The target is a glutaredoxin from Gammaproteobacteria.

Target sequence: MIQVGDLLTRPTKMKRSPQDQQQVAEACQQLALYQLPRCPFCIKVRRAMHKLNLPIEKRNVNPGSPHRDALMAGGGRVKSPCLRIEENGETRWMYESNDIIAYLQQRFG

Starting minibinder sequence: DLEFFEKLGLSNEEVKELLMKEYEKAKEKAREKGREEAAKEFVEIMVFAAQEEGMELTDEELQEMFDEFFQ

Predicted complex (target, then binder):
Amino acid sequence: MIQVGDLLTRPTKMKRSPQDQQQVAEACQQLALYQLPRCPFCIKVRRAMHKLNLPIEKRNVNPGSPHRDALMAGGGRVKSPCLRIEENGETRWMYESNDIIAYLQQRFG
Amino acid sequence: DLEFFEKLGLSNEEVKELLMKEYEKAKEKAREKGREEAAKEFVEIMVFAAQEEGMELTDEELQEMFDEFFQ
């Protein structure tokens, strides 16, 4: 049984030195999360971003959004969440919330 | 079941009670499918969502999110 205290505890943000957090913030400029606010898998990713204290830009892919067009053109399908990763002159489009979370944890955790 | 959050002067206690109700629903469904861990995860992400700025969820939206997550 899940205890009430465990269920209601907000996750705390990871704390880094100001210098380390600045480096994280600079790295996050290469990332963007294509997402919908009410998608539970997108919420799962945003929760992970909060725990890791990652200022990653969120781009909503609702119908009519230019970000939806960008997701289709770059990633090949309109499915959220999707993390756009710019690295070494290459652009990756990583789908699947669990893969995104694992990537973020490995890189920034 | 959930009345709409537009009147959100809901206290943290009211939000917690609401989410505990949804947790028990999810737990009951998850027992049928061996999904107790997934039910805990769903409630954790919904607690986080309820605390995000500007997030308002109806009973219908919560049910849709549940159905999507446990598909």

Every structure and binding outcome described here is predicted by computation, and none is measured.

Would you call the first step, Tyr23 to Trp with Glu52 to Lys in the binder, a gain or a loss for binding?

Prediction: Seemingly a large loss. The variant cannot be placed reliably on the target. In the parent, the best design so far, Tyr23 on helix 2 rests against the target's Ile2 and Leu7, and Glu52 on helix 3 forms a salt bridge with its Arg46. Tryptophan adds bulk and lysine reverses a charge, so either could be responsible. The starting design remains the parent.

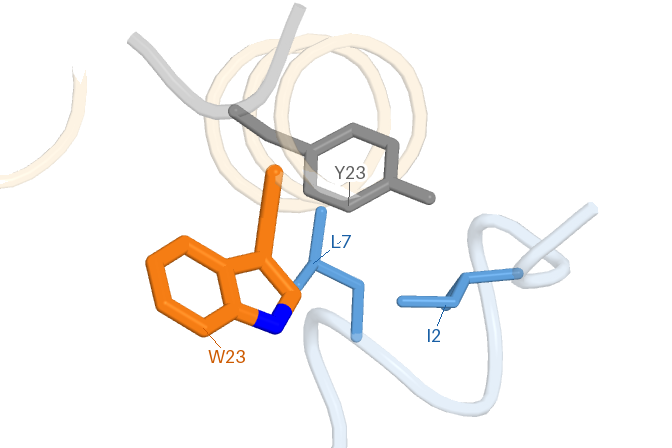
Tyr23 to Trp, overlaid on the parent's pose, with the old side chain gray, the new one orange and the target's Ile2 and Leu7 blue. Dashes in these pictures mark polar contacts in a single prediction; the discussion ignores those that don't recur across predictions.

Does Leu57 to Ile, together with Glu68 to Met, weaken or strengthen the binder's grip?

Prediction: Weakens it greatly. No dependable complex emerges. The parent's Leu57, in a loop, lies against the target's Arg38, while Glu68 on helix 4 touches its Pro40. Isoleucine branches closer to the backbone and methionine removes a charge, but their effects cannot be separated. Neither is kept.

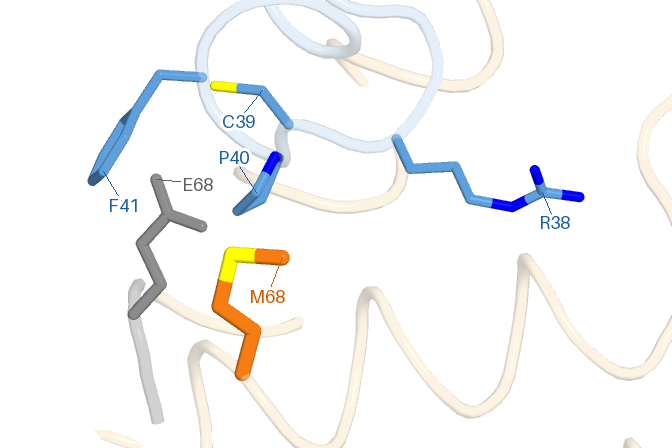
Glu68 to Met, overlaid on the parent's pose, beside the target's Arg38, Cys39, Pro40 and Phe41.

Which tag fits Glu44 to Asn: better, worse or tie?

Prediction: Tie. Glu44 on helix 3 forms a salt bridge with the target's Arg47. Neutral asparagine gives up the charge pairing but still touches that arginine. The binder shifts, gaining contact between its Phe5 and the target's Leu8 and losing that between its Tyr23 and the target's Leu7. This bridge appears dispensable, and the parent stands.

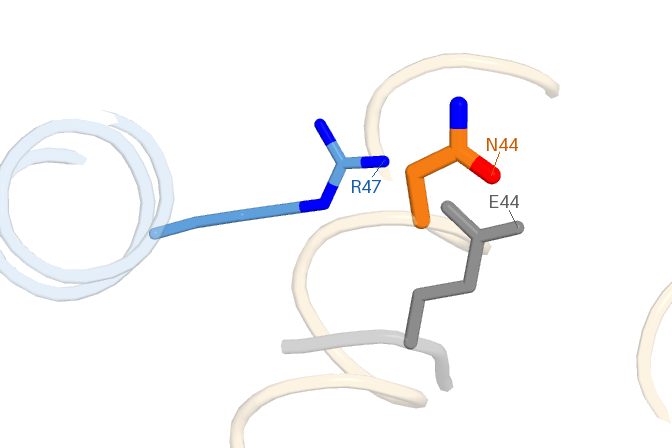
Glu44 to Asn beside the target's Arg47.

Is Lys40 to Glu, combined with Gln51 to Glu, likely to strengthen binding?

Prediction: No, it probably weakens it severely. The variant finds no convincing position on the target. On the parent's helix 3, Lys40 touches the target's Ile2, and Gln51 both touches and hydrogen bonds to its Arg10. Making an already acidic helix more negative may unsettle it, though neither substitution can be singled out. Both are dropped.

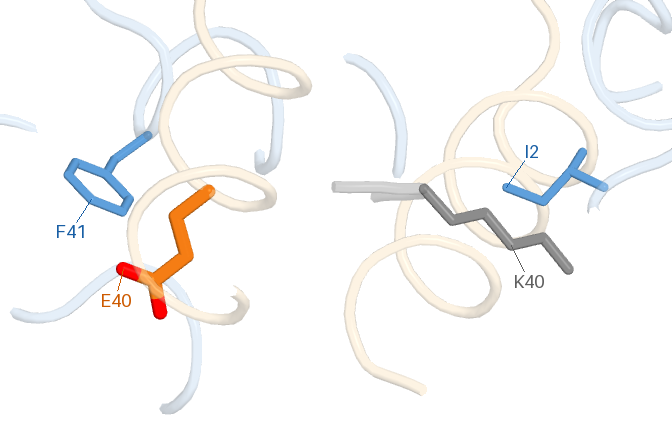
Lys40 to Glu, overlaid on the parent's pose, with the target's Ile2 and Phe41.

In your view, is Glu61 to Ile a gain or a loss for binding?

Prediction: Seemingly a gain. Glu61 on helix 4 forms a salt bridge with the target's Arg38, whereas isoleucine nestles against that residue. Arginine has a hydrocarbon stretch below its charged tip, which can suit a nonpolar neighbor.

The binder also resettles. Its Glu53 takes over the bridge to the target's Arg46 from Glu52, which now touches the target's His50, and its Tyr23 leaves the target's Ile2 and Leu7. The benefit may come from this rearrangement as much as from the new contact. This variant becomes the parent.

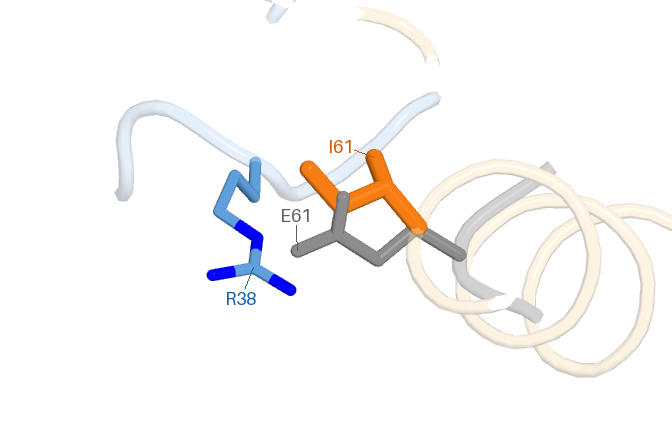
Glu61 to Ile beside the target's Arg38.

Could you tell me whether Glu41 to Trp with Phe69 to Met weakens or strengthens the grip?

Prediction: Weakens it greatly. Glu41 on helix 3 forms a salt bridge with the target's Lys44, and tryptophan keeps the contact without the charge. Phe69 on helix 4 covers the target's Pro40 and Phe41, while methionine reaches only Pro40. The binder also moves, returning the bridge with the target's Arg46 from Glu53 to Glu52. Either the lost charge pair or the lost aromatic contact could matter, and the parent is unchanged.

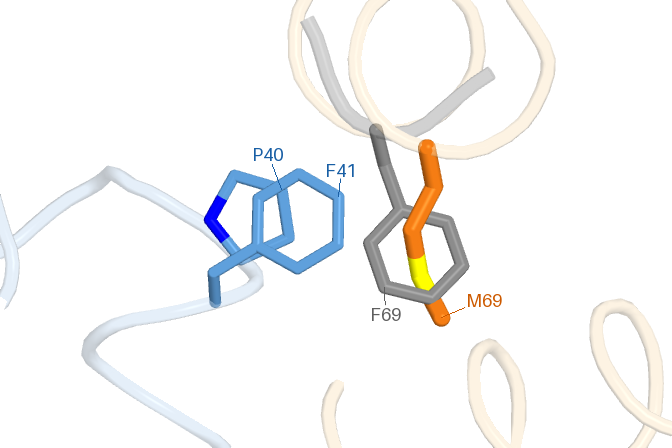
Phe69 to Met beside the target's Pro40 and Phe41.

How would you tag Ala49 to Pro: better, worse or tie?

Prediction: Worse, by a wide margin. The bound arrangement becomes uncertain. Ala49 sits within helix 3, its small side chain against the target's Ile43. Proline cannot donate the backbone hydrogen bond a helix needs, so it probably distorts a segment that carries much of the interface. Alanine stays.

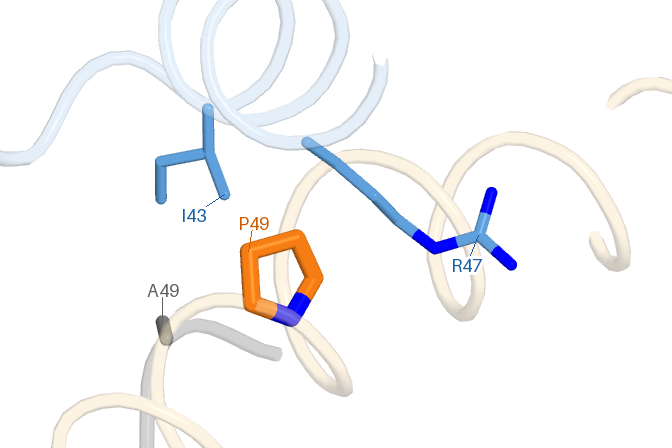
Ala49 to Pro, overlaid on the parent's pose, near the target's Ile43 and Arg47.

Is Glu64 to Leu likely to strengthen binding?

Prediction: No, it probably weakens it a great deal. No trustworthy binding mode appears. Glu64 on helix 4 only grazes the target's Arg38, so direct contact hardly explains the size of the effect. Perhaps, with position 61 already nonpolar, the arginine needs this remaining negative charge nearby. Glutamate stays.

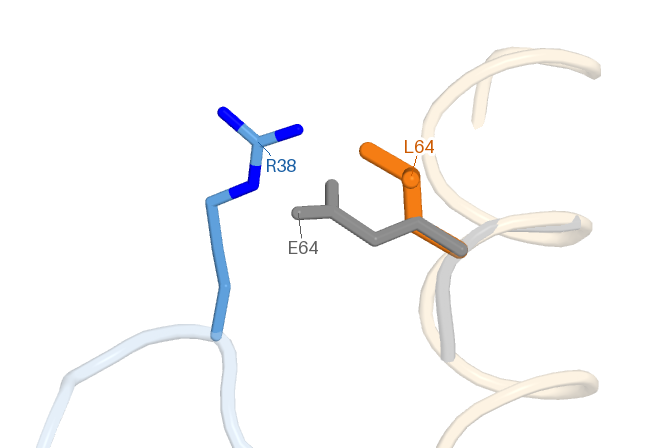
Glu64 to Leu, overlaid on the parent's pose, near the target's Arg38.

Would you expect a gain or a loss from Phe48 to Ile with Glu52 to Lys?

Prediction: Seemingly a large loss. The variant has no well-defined seat on the target. The parent's Phe48 on helix 3 spreads across the target's Arg46, Arg47 and His50, and Glu52 also touches His50. Isoleucine lacks the flat ring, and lysine brings positive charge to a basic patch. Lys52 has now appeared in two unfavorable pairs, which is suggestive but does not isolate it. The parent stands.

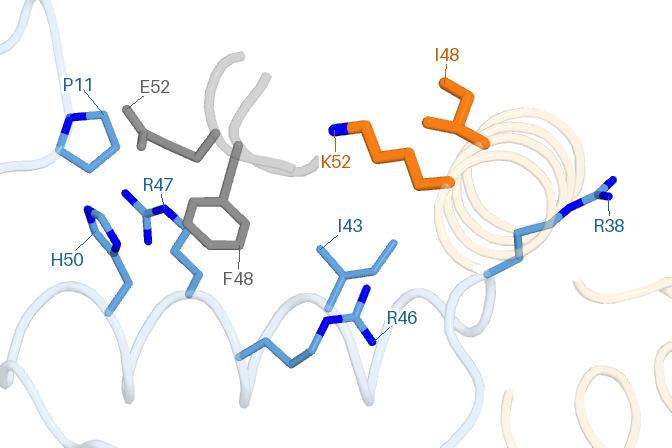
Phe48 to Ile and Glu52 to Lys, overlaid on the parent's pose, with target residues including Arg46, Arg47 and His50.

Does Ile45 to Phe weaken or strengthen the binder's hold?

Prediction: Weakens it greatly. The partners no longer settle into a credible complex. Ile45 on helix 3 fits against the target's Ile43 and Lys44, in the middle of the interface. Phenylalanine is also hydrophobic, but its larger, rigid ring probably does not fit the space. Isoleucine stays.

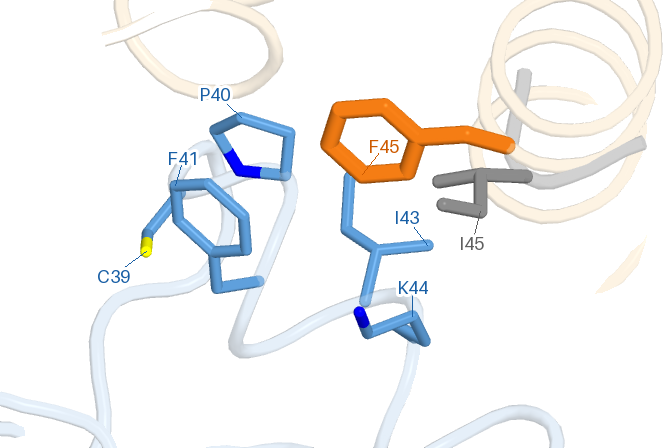
Ile45 to Phe, overlaid on the parent's pose, near the target's Pro40, Ile43 and Lys44.

Is Phe48 to Ala better, worse or a tie?

Prediction: Tie. Of the ring's three target partners, Arg46, Arg47 and His50, alanine keeps only Arg47. As the binder moves, its Met65 leaves the target's Arg38 and Pro40, while its Leu10, Val15 and Leu18 meet the target's Leu7, Asp6 and Met1, respectively. These new contacts may compensate. The ring seems not to be essential, but the parent keeps it.

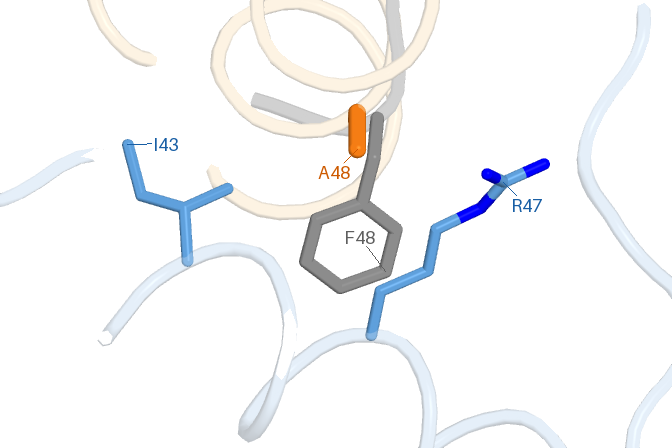
Phe48 to Ala, with the parent overlaid on the new pose, near the target's Ile43 and Arg47.

Is Met46 to Ile likely to strengthen binding?

Prediction: Yes, likely. Met46 on helix 3 only brushes the target's Pro40 and Ile43, and isoleucine makes no lasting contact with the target. In the adjusted complex, the binder's Ser11, Val15 and Leu18 reach the target's Leu8, Asp6 and Ile2, while its Met65 leaves the target's Arg38. The effect is presumably indirect, perhaps through the way the binder's helices fit together. This variant is the new parent.

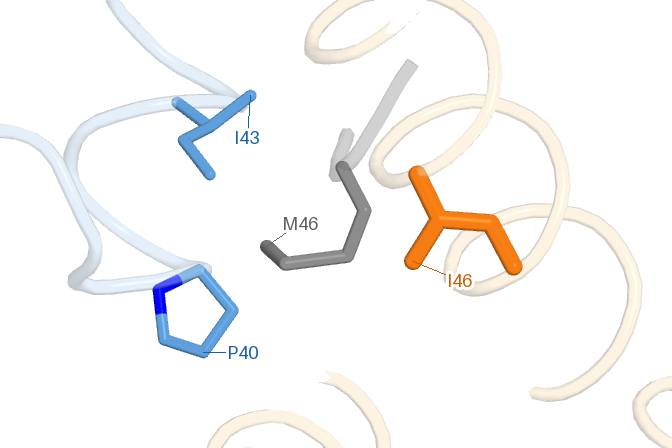
Met46 to Ile near the target's Pro40 and Ile43.

Would you judge Glu44 to Arg a gain or a loss for binding?

Prediction: Seemingly a loss. The new arginine still touches the target's Arg47, but two positive charges now sit close together where there was a salt bridge. The binder shifts and trades contacts near the start of the target chain. Since asparagine was tolerated here in an earlier parent, repulsion is a likelier cause than the missing bridge alone. Glutamate stays.

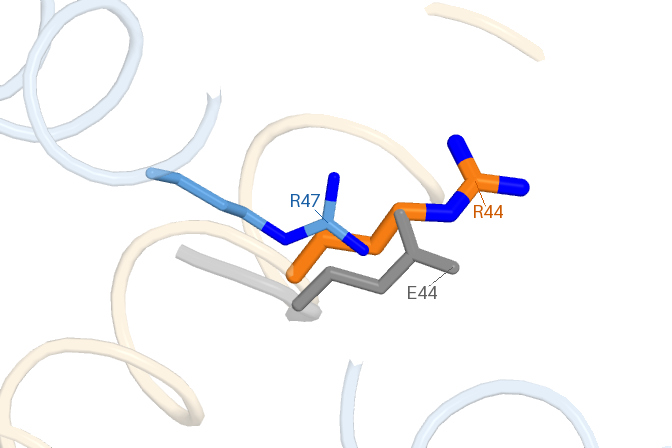
Glu44 to Arg, with the parent overlaid on the new pose, beside the target's Arg47.

Can you say whether Glu41 to Asn weakens or strengthens the grip?

Prediction: Weakens it greatly. Glu41 lies along the target's Lys44 and pairs with its charge, whereas the shorter, neutral asparagine has no stable target partner. The binder moves, and its Ser11, Val15 and Leu18 lose their contacts. This step isolates position 41 and, in keeping with the earlier tryptophan pair, suggests that this salt bridge matters. The parent stands.

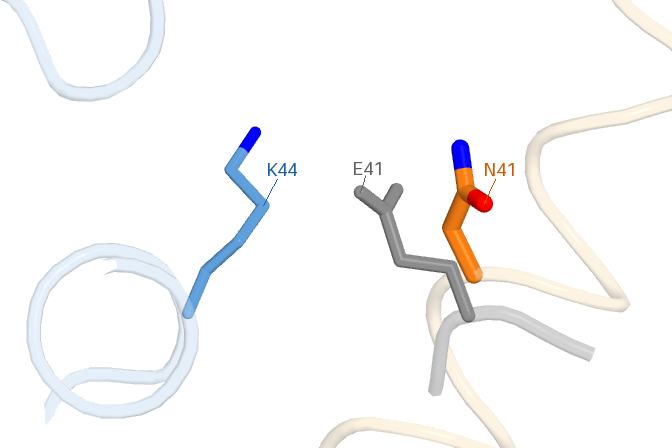
Glu41 to Asn near the target's Lys44.

Which tag would you give Glu56 to Ile: better, worse or tie?

Prediction: Worse. Glu56, in the loop after helix 3, touches the target's Met1, and isoleucine holds no consistent contact. The binder's Ser11, Val15 and Leu18 again come away, though its Phe48 gains the target's Pro11. A branched, nonpolar residue may suit this loop poorly, and it is not kept.

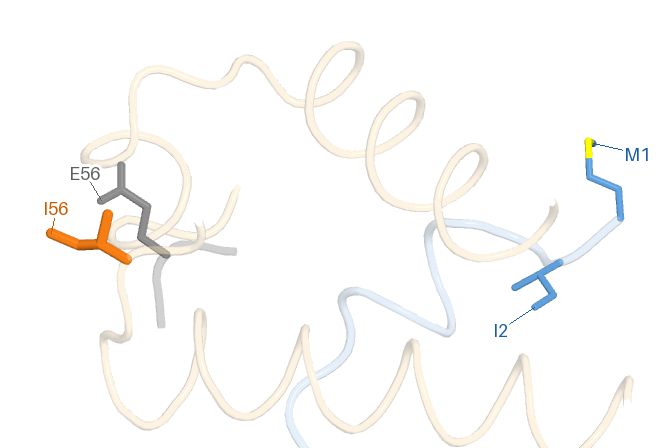
Glu56 to Ile near the target's Met1 and Ile2.

Is Phe48 to Glu likely to strengthen binding?

Prediction: No, it probably weakens it. Glutamate touches the target's Ile43 and Arg47 but forms no salt bridge, and it gives up the ring's contacts with Arg46 and His50. Nearby, the binder's Glu52 switches its bridge from the target's Arg10 to Arg46. Because alanine was tolerated earlier, the cost may lie in placing an unpaired charge beside the nonpolar Ile43. Phenylalanine stays.

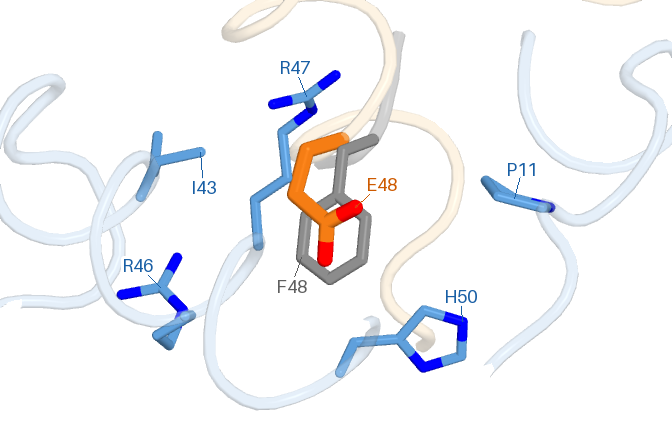
Phe48 to Glu among target residues including Ile43, Arg46, Arg47 and His50.

Do you expect Ser11 to Pro with Ala50 to Phe to be a gain or a loss?

Prediction: Seemingly a gain. Ser11, in a loop, touches the target's Leu8, and Ala50 on helix 3 touches its Ile2, yet neither replacement keeps a regular target contact. The binder repositions, and its Val15, Leu18 and Leu19 also leave the target's Asp6 and Ile2. The contacts do not explain the improvement. Proline might stiffen the loop, or phenylalanine might fill space within the binder, but neither is tested alone. Both enter the parent.

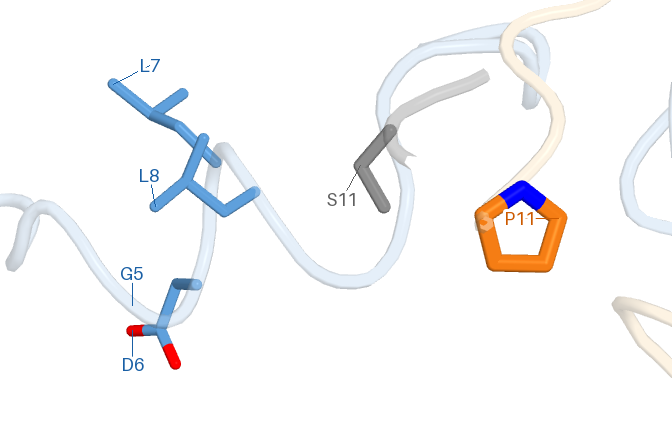
Ser11 to Pro near the target's Gly5, Asp6, Leu7 and Leu8.

Would you say Met65 to Ile weakens or strengthens the grip?

Prediction: Weakens it greatly. The variant cannot be positioned with any assurance. Met65 on helix 4 lies against the target's Pro40 and Ile43. Its long, flexible side chain can mold to this nonpolar patch, which the shorter, branched isoleucine probably cannot. Methionine stays.

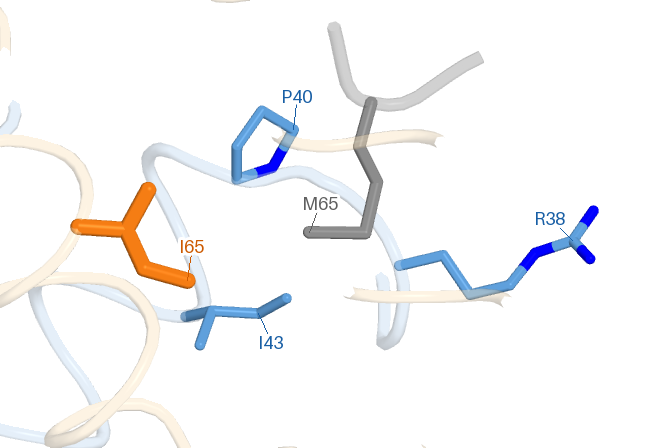
Met65 to Ile, overlaid on the parent's pose, near the target's Arg38, Pro40 and Ile43.

The best design overall carries Ser11 to Pro, Met46 to Ile, Ala50 to Phe and Glu61 to Ile. It is predicted to bind far better than the starting design, through a confidently modelled interface.

Final sequence: DLEFFEKLGLPNEEVKELLMKEYEKAKEKAREKGREEAAKEFVEIIVFAFQEEGMELTDEILQEMFDEFFQ

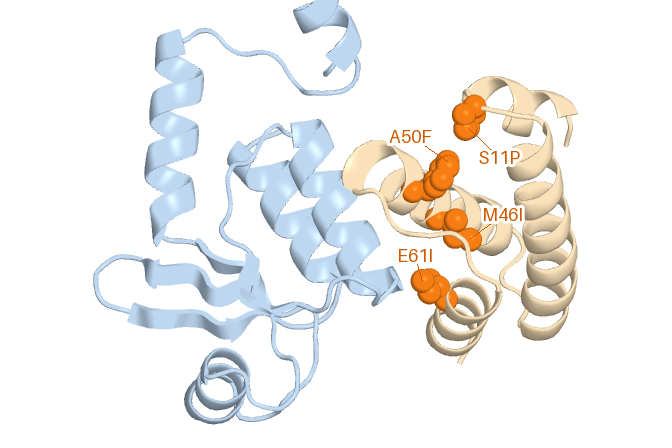
The final complex, with the target pale blue, the binder pale orange and the side chains that differ from the start as orange spheres.

What, then, does this target want from a binder? The predictions favor helices 3 and 4 laid across the target's surface from Arg38 to His50. At the center they favor closely fitted nonpolar side chains: the binder's Ile45, Ala49 and Met65 over the target's Pro40 and Ile43. The binder's Phe69 covers the target's Pro40 and Phe41, and its Glu68 touches Cys39 and Pro40, although neither is tested alone.

Around this center, the predictions favor acidic residues facing the target's basic ones. The binder's Glu41 pairs with Lys44, Glu44 with Arg47, Glu53 with Arg46 and, in the final design, Glu64 with Arg38. Glu41 and Glu64 look especially worth keeping, while position 44 tolerates neutral asparagine and position 61 does better with isoleucine against Arg38. Position 48 accepts phenylalanine or alanine. Contacts with the start of the target chain come and go, and the final interface does without them.

The predictions argue against positive charge facing the target's Arg47, glutamate at binder position 48, a bulky ring at 45, proline at 49, and isoleucine at 56 or 65. They also favor looking beyond direct contacts, since three of the four retained substitutions have no steady partner on the target.